Designing a minibinder for a Histomonas meleagridis sel1 repeat family protein

Target, a sel1 repeat family protein from Histomonas meleagridis: MTDFSKIKENLSQIEEQAKENPQIYMDLGNLFLRGEGIEHDINKAIEYFQKGSDAGINDASFNLAQIYHIGLGGNPIDIPKAVNLYEKCVLNDDLTAMFNLAMIYIVGKKKKKNIPRGIELLETSAQKGFAHSIYNLALQYLSGENVPYDCQKAIELLETGSEKGYFNCTIRLAMLYRDG

Starting minibinder: MDIDFTKLSDEEARRLEREAFDAEFDAELEEALGDNPRLKREFREAYDEAADRGMFPAPTFGPRR

In silico complex, binder last:
Amino acid sequence: MTDFSKIKENLSQIEEQAKENPQIYMDLGNLFLRGEGIEHDINKAIEYFQKGSDAGINDASFNLAQIYHIGLGGNPIDIPKAVNLYEKCVLNDDLTAMFNLAMIYIVGKKKKKNIPRGIELLETSAQKGFAHSIYNLALQYLSGENVPYDCQKAIELLETGSEKGYFNCTIRLAMLYRDG
Amino acid sequence: MDIDFTKLSDEEARRLEREAFDAEFDAELEEALGDNPRLKREFREAYDEAADRGMFPAPTFGPRR
Repeated sequence: MTDFSKIKENLSQIEEQAKENPQIYMDLGNLFLRGEGIEHDINKAIEYFQKGSDAGINDASFNLAQIYHIGLGGNPIDIPKAVNLYEKCVLNDDLTAMFNLAMIYIVGKKKKKNIPRGIELLETSAQKGFAHSIYNLALQYLSGENVPYDCQKAIELLETGSEKGYFNCTIRLAMLYRDG
Repeated sequence: MDIDFTKLSDEEARRLEREAFDAEFDAELEEALGDNPRLKREFREAYDEAADRGMFPAPTFGPRR
């Protein structure tokens, strides 16, 4: 048996240290989420990620958002909570959170859709070089569903992604040239 | 690169796009989670469900350290 039981015995002391070093909340959340060396406990992971999020640790907010977004550890999915936490991450320029939140706003269920905000998030994260956003924004311009159709803009985005080595941009660009 | 992507059918191109996203996701998941098969499975199942429903590309999932 490892000495992870000492972590449980000392949680009160560790939590006191976390007040001055909130990264400890993040580490505790990961410990219980991963269950590596200690038994997995999604409720403890949520508790500590929440404390980290409240203390301004962006990665704690992001991990907690994912728990609610996809129901990690059997936790019930809670899209409103995921959205709130991703919005906190967006305030910290978190490009992955911008993309994930954009997909919720654009593709999500009717009650959670916010197409203009979703497109704004794609534009911001694509401008900052996030590959998934470059690709998806290009597809938005090719579909014309949520923005006016603009094949030239789509090509420019896909060329940018292809030059950065994003293989899916290269595939899509080739399809456009095939169709001509 | 030997493949001329301009000669692909639409179905072939969409399959290659999905395969490329799958490979990227699996590589990121392996890097982030290593030897944690439970979390890999949970994230992969969520990714597959989103991708199959047309959330394309699927949201980028993976725990941060």

All structures and binding effects described here are inferred by computation rather than observed in experiments.

1. The binder mutations Phe21Leu/Glu42Ser are predicted to destabilize the complex severely, so the starting design stays. In the binder's first helix, Phe21 rests against the target's Tyr135 and Asn168, whereas the smaller leucine reaches only Asn168. In the second helix, Glu42 hydrogen-bonds to the backbone of target Gly73, while serine merely grazes target Leu72. The binder's Asn36 and Arg38 also lose hydrogen bonds to the target around Leu33, Arg34 and Glu36, so the cost may come from a loosening of that whole patch.

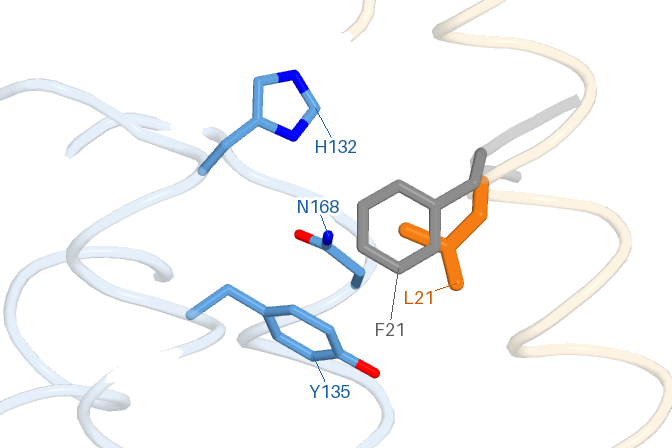
Phe21Leu near the target's His132, Tyr135 and Asn168, with the old side chain in gray, the new one in orange and target residues in blue. In every panel, a dashed line is a polar contact in that particular model; the text follows the consensus of the predictions, so the two can differ.

2. With Phe21Leu/Phe43Val, computed binding is about the same as for the starting design, which is retained. Leu21 again gives up target Tyr135. On the binder's second helix, Phe43 lies against the target's Ile70 and Leu72, which valine hardly reaches. New contacts may compensate: binder Asp35 forms a salt bridge with target Arg34, though close to the like-charged Glu36, and binder Pro63 settles on target Leu72. Neither aromatic ring appears indispensable.

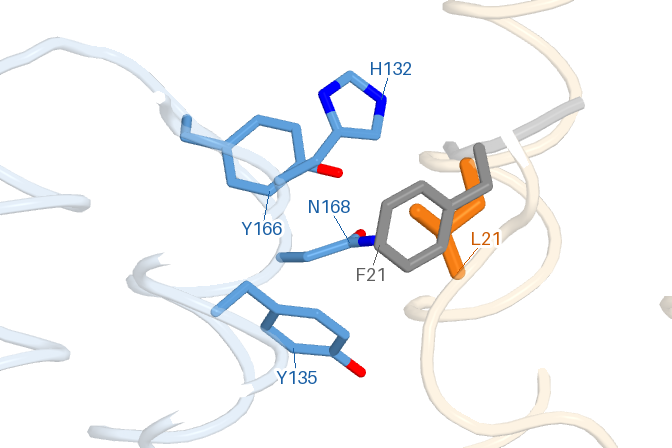
Phe21Leu with the target's His132, Tyr135, Tyr166 and Asn168.

3. The Phe43Val/Gly62Thr variant is predicted to bind more tightly and becomes the best design so far, carrying both mutations forward. Neither new side chain does much directly: Val43 only brushes target Leu72, and Thr62, in the binder's C-terminal loop, stays as marginal as the glycine was, near the target's Phe62 and Gln66. The gains are nearby, where binder Pro59 now leans on target Met103 and the backbone of binder Thr60 hydrogen-bonds to target Gln66. Threonine restricts a backbone more than glycine does and may help seat the loop, although its effect cannot be separated from that of Val43.

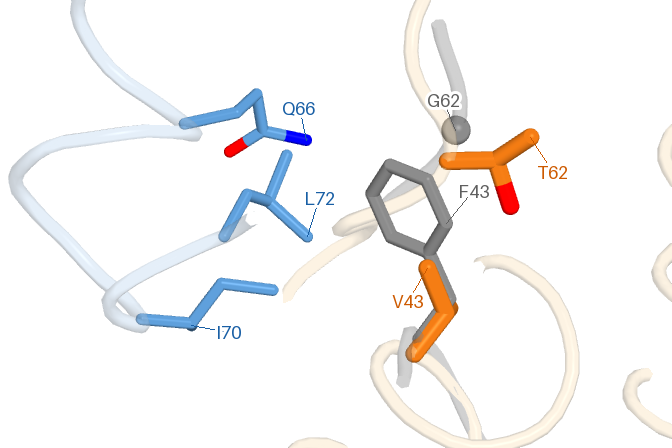
Phe43Val/Gly62Thr beside the target's Gln66, Ile70 and Leu72.

4. Leu16Val/Glu17Tyr leaves predicted binding essentially unchanged and is not kept. Both positions are in the binder's first helix. Glu17 forms a salt bridge with target Arg172, hydrogen-bonds to Tyr135 and lies against Ile171. Tyrosine gives up Tyr135 and the charge pairing, but hydrogen-bonds to Arg172 and spreads over Ile171 and Met175. Val16 also sits more snugly on target Ile171 than leucine did. Added nonpolar contact seems to balance the lost polar interactions.

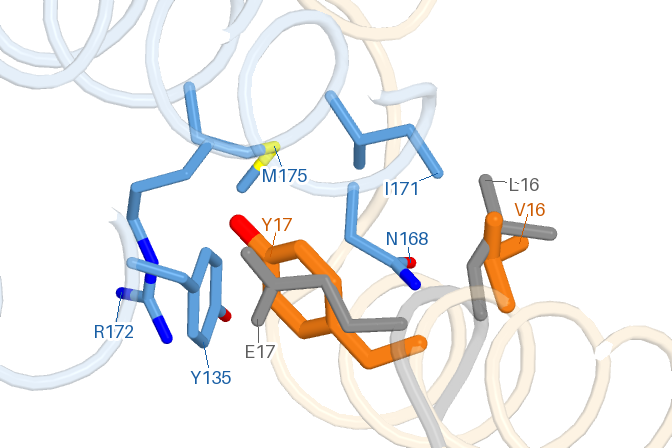
Leu16Val/Glu17Tyr with the target's Tyr135, Asn168, Ile171, Arg172 and Met175.

5. Computed binding goes down sharply with Ala58Leu/Arg64Glu, and the variant is dropped. Near the end of the binder's loop, Arg64 forms salt bridges with the target's Asp59 and Asp94, lies against Phe62, and makes backbone hydrogen bonds with Asn30 and Asn63. Glutamate holds no lasting contact, probably because those aspartates repel it. Leu58, like the alanine before it, hardly meets the target, and the flanking binder residues Pro57 and Pro59 lose some of their packing.

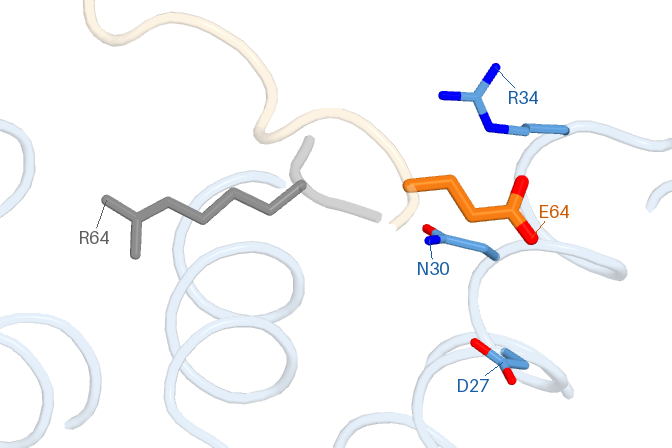
Arg64Glu near the target's Asp27, Asn30 and Arg34, with the old binder superimposed on the new pose.

6. Leu39His/Phe61Met is predicted to bind far more weakly and is set aside. Leu39, on the binder's second helix, covers the target's Leu33 and Arg34; the more polar histidine sits instead by Gly71 and Gly74, hydrogen-bonding to the Gly71 backbone. In the binder's loop, Phe61 rests on the target's His69 and Ile70 and makes a backbone hydrogen bond to Gln66, but methionine keeps only Ile70. The binder's Asn36 and Arg38 lose hydrogen bonds too. The original hydrophobic side chains may help hold this region in register, though either mutation could be responsible.

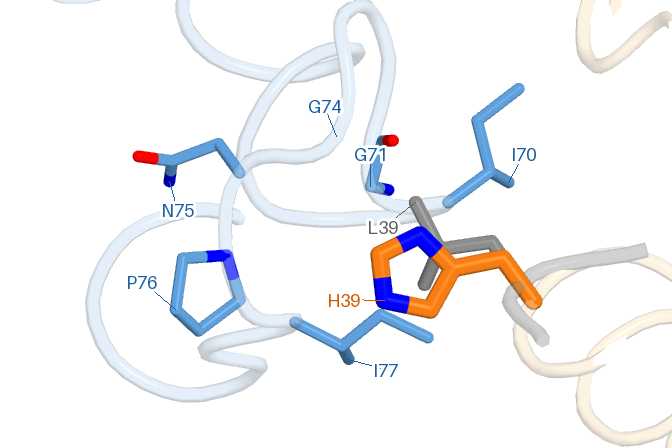
Leu39His with the target's Ile70, Gly71, Gly74, Asn75, Pro76 and Ile77, the old binder being overlaid on the new pose.

7. Glu17Arg/Leu33Gln lowers computed binding, so neither mutation is kept. Arg17 still hydrogen-bonds to target Tyr135 and touches Ile171, but a positive charge now replaces the salt-bridge partner of target Arg172, a plausible source of the penalty. Further along the binder's first helix, Gln33 makes a hydrogen bond to target Arg34, which leucine only skimmed, while binder Leu39 loses its hold on that same arginine.

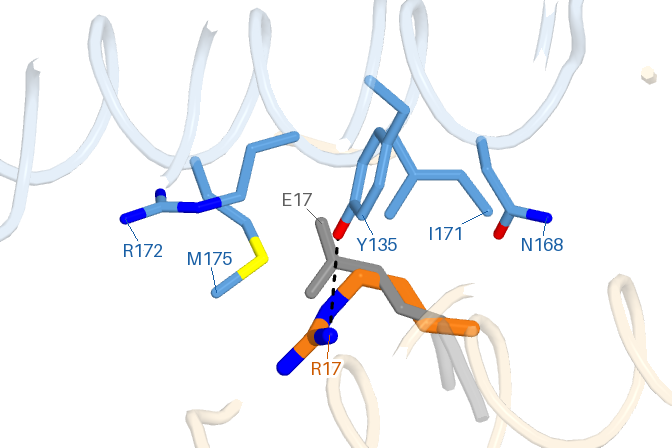
Glu17Arg among the target's Tyr135, Asn168, Ile171, Arg172 and Met175.

8. Thr60Gln/Arg64Ser is predicted to destabilize the complex greatly and is discarded. In the binder's loop, Gln60 still touches target Thr96 but lacks the backbone hydrogen bonds that threonine made to Gln66 and Asn100. Ser64, short and uncharged, makes no stable contact in place of arginine's salt bridges. Binder Pro59 also comes away from the target's Asn100 and Met103, which suggests that much of the loop has lost its footing.

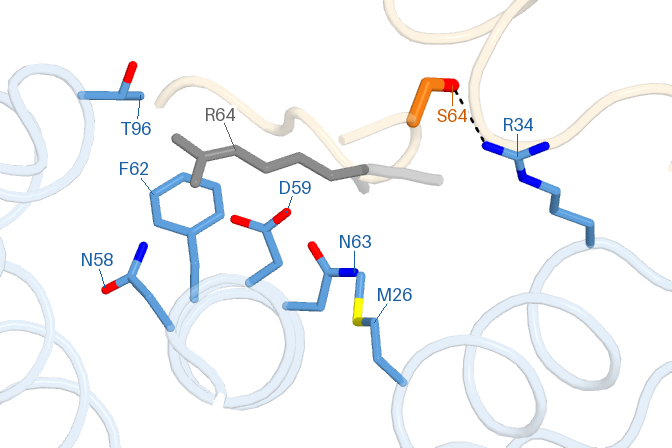
Arg64Ser with the target's Met26, Arg34, Asn58, Asp59, Phe62, Asn63 and Thr96.

9. For Leu16Phe/Ala58Leu, the prediction is weaker binding, and the best design so far stands. Neither larger side chain finds much to hold: Phe16 only skims the target's Asn168 and Ile171, and Leu58, like alanine, is at the fringe of Phe99 and His132. Meanwhile binder Pro57 leaves those last residues and meets target Asn136. Extra bulk at position 58 may disturb the neighboring proline, which also lost packing in variant 5.

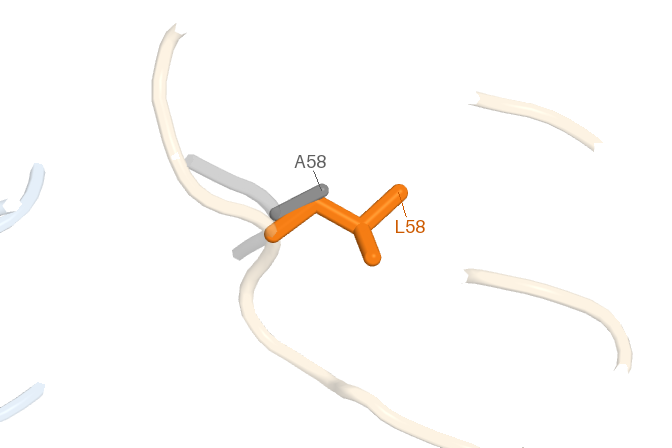
Ala58Leu, with no target residue near enough to be shown.

10. Arg14His/Arg64Lys makes no appreciable difference to computed binding and is not carried forward. Lys64 reproduces arginine's interactions, including the salt bridges to the target's Asp59 and Asp94, suggesting that a long, positively charged side chain is what matters here. In the binder's first helix, His14 removes a positive charge from beside target Arg172 but makes only glancing contact with it and Met175.

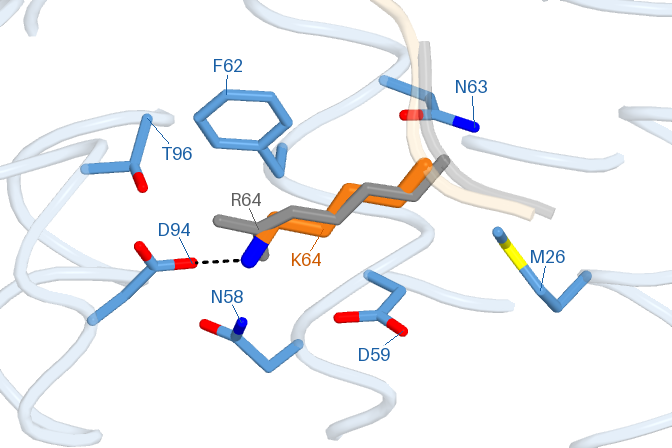
Arg64Lys with the target's Met26, Asn58, Asp59, Phe62, Asn63, Asp94 and Thr96.

11. The Glu17Pro/Phe21Leu variant is predicted to bind about as tightly as the best design so far, which remains in place. Pro17 trades glutamate's bonds with the target's Tyr135 and Arg172 for nonpolar contact with Ile171 and Met175, and Leu21 keeps only target Asn168. The binder's Phe5 and Leu8 gain packing around the target's Ile171, Ala174 and Met175. Proline usually strains a helix, but here the added hydrophobic contact may offset the losses. The salt bridge at position 17 looks replaceable.

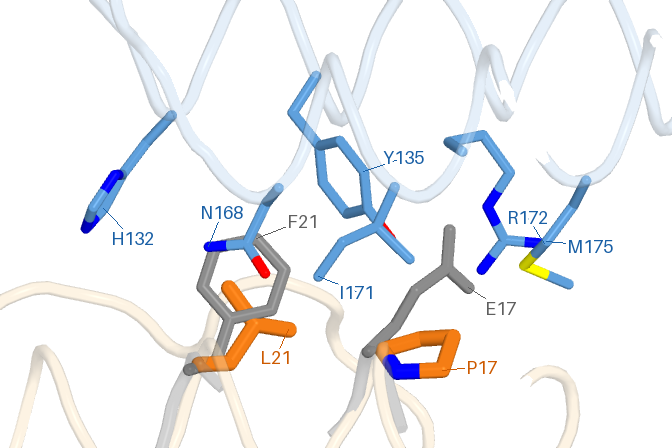
Glu17Pro/Phe21Leu with the target's His132, Tyr135, Asn168, Ile171, Arg172 and Met175.

12. Computed binding holds level with Glu24Ala/Arg65Ser, and the pair is not adopted. Glu24, in the binder's first helix, only brushes target His132, so alanine has little to lose. The binder's terminal Arg65 forms a salt bridge with target Glu36 but also lies against the positively charged Arg34. Serine, which scarcely touches the target, removes attraction and repulsion together, and they may roughly cancel.

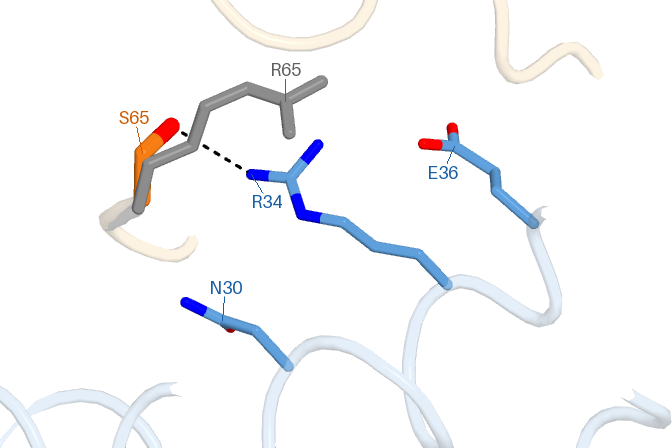
Arg65Ser beside the target's Asn30, Arg34 and Glu36.

13. Arg53Met/Arg64Met is predicted to destabilize the complex and goes no further. Arg53, on the binder's second helix, has only a faint contact with target Val107, which methionine loses. Met64 touches target Asn63, but the salt bridges to Asp59 and Asp94 and the backbone hydrogen bonds are gone. Set beside the lysine variant, this suggests that length without charge is not enough at position 64.

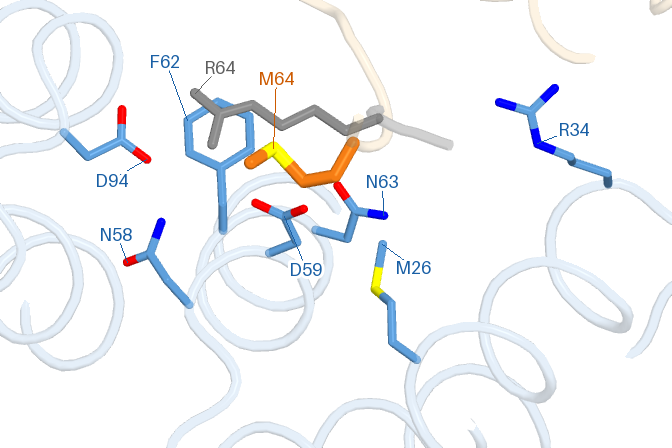
Arg64Met with the target's Met26, Arg34, Asn58, Asp59, Phe62, Asn63 and Asp94.

14. Phe21Leu/Glu42Ser, now on top of Phe43Val/Gly62Thr, is predicted to stabilize the complex and becomes the best design so far. The direct changes match those of variant 1: Leu21 lets go of target Tyr135, and Ser42 loses the hydrogen bond to target Gly73. This time, however, the binder's Asn36 and Arg38 lose no bonds, binder Glu17 gains packing and a backbone hydrogen bond with target Asn168, and binder Leu39 reaches target Leu72. The smaller side chains may let the helices settle closer once Val43 and Thr62 are present. The same mutations can have opposite predicted effects in different backgrounds.

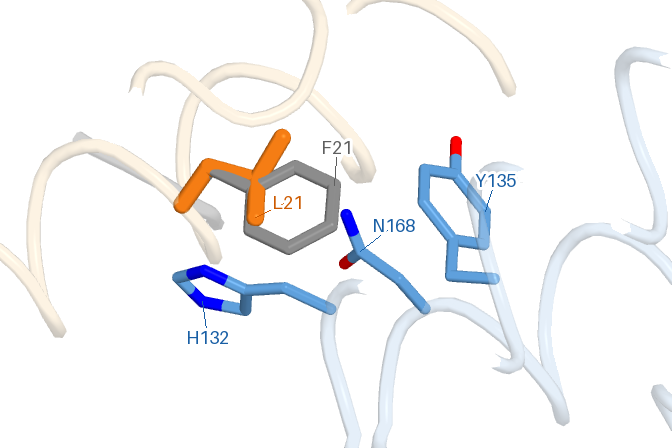
Phe21Leu next to the target's His132, Tyr135 and Asn168.

15. With Arg53Lys/Phe56Tyr, computed binding falls steeply, and neither mutation is retained. Lys53 sits more firmly on target Val107 than arginine did. In the binder's loop, Tyr56 keeps phenylalanine's packing on the target's Tyr135 and Leu139 and its backbone hydrogen bond to Asn136. Binder Glu17 loses its hydrogen bond to target Asn168, and binder Pro57 slips off target Phe99, but these changes do not readily explain so large a drop.

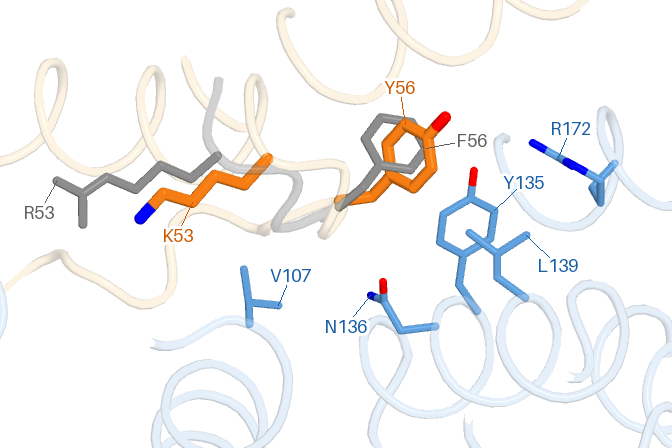
Arg53Lys/Phe56Tyr with the target's Val107, Tyr135, Asn136, Leu139 and Arg172.

16. Ala58Glu/Phe61Lys is predicted to bind much more weakly and is rejected. The binder cannot be placed on the target with confidence, so its new contacts are unknown. Ala58 lay at the edge of the target's Phe99 and His132, and Phe61 covered His69 and Ile70. Putting charges against these largely nonpolar surfaces could plausibly unseat the loop.

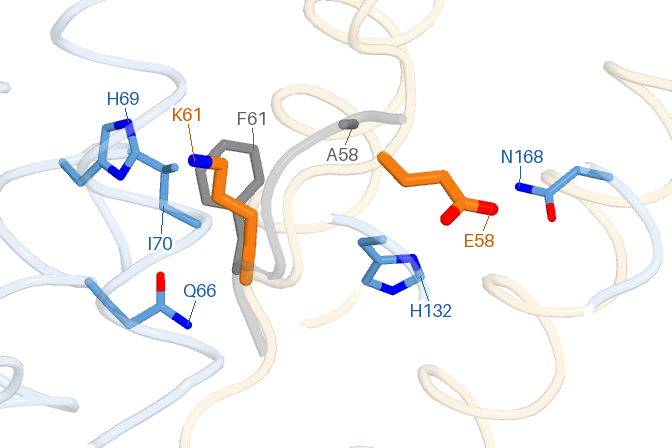
Ala58Glu/Phe61Lys with the target's Gln66, His69, Ile70, His132 and Asn168.

The best design overall is variant 14, which carries Phe21Leu/Glu42Ser/Phe43Val/Gly62Thr. It is predicted to bind more tightly than the starting design, and its interface is modelled with confidence.

Final minibinder: MDIDFTKLSDEEARRLEREALDAEFDAELEEALGDNPRLKRSVREAYDEAADRGMFPAPTFTPRR

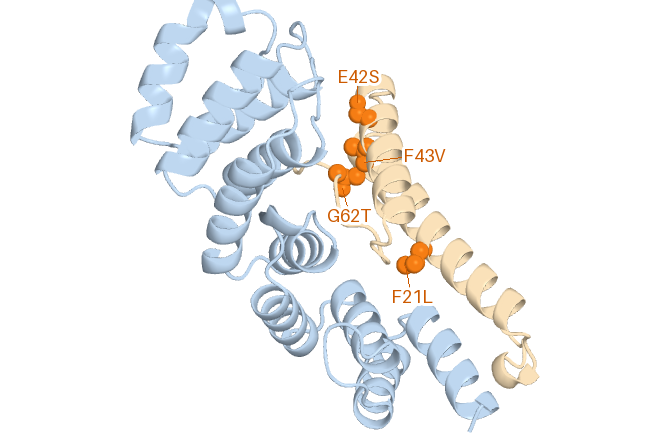
The final complex, with the target in pale blue, the binder in pale orange and the side chains that differ from the start as orange spheres.

For this target, the predictions favor above all a well-seated C-terminal loop. Binder position 64 calls for a long, positive side chain, arginine or lysine, to meet the target's Asp59 and Asp94. They also favor keeping the binder's Phe56 on the target's Tyr135 and Leu139, a small alanine at 58 between the packed prolines, Thr60 with its backbone bonds to the target's Gln66 and Asn100, and Phe61 on the target's His69 and Ile70. These preferences are inferred from paired mutations.

On the binder's helices, the predictions favor hydrophobic Leu39 against the target's Leu33, Arg34 and Leu72. Position 17 accepts glutamate, or an uncharged residue that covers the target's Ile171 and Met175. Smaller side chains at 21, 42 and 43 do well in combination and alongside Thr62, while positions 14, 24 and 65 appear tolerant. The changes to avoid are removing or reversing the charge at 64, placing a positive charge at 17 beside target Arg172, adding bulk or charge at 58, replacing Leu39 or Phe61, and the conservative-looking pair Arg53Lys/Phe56Tyr.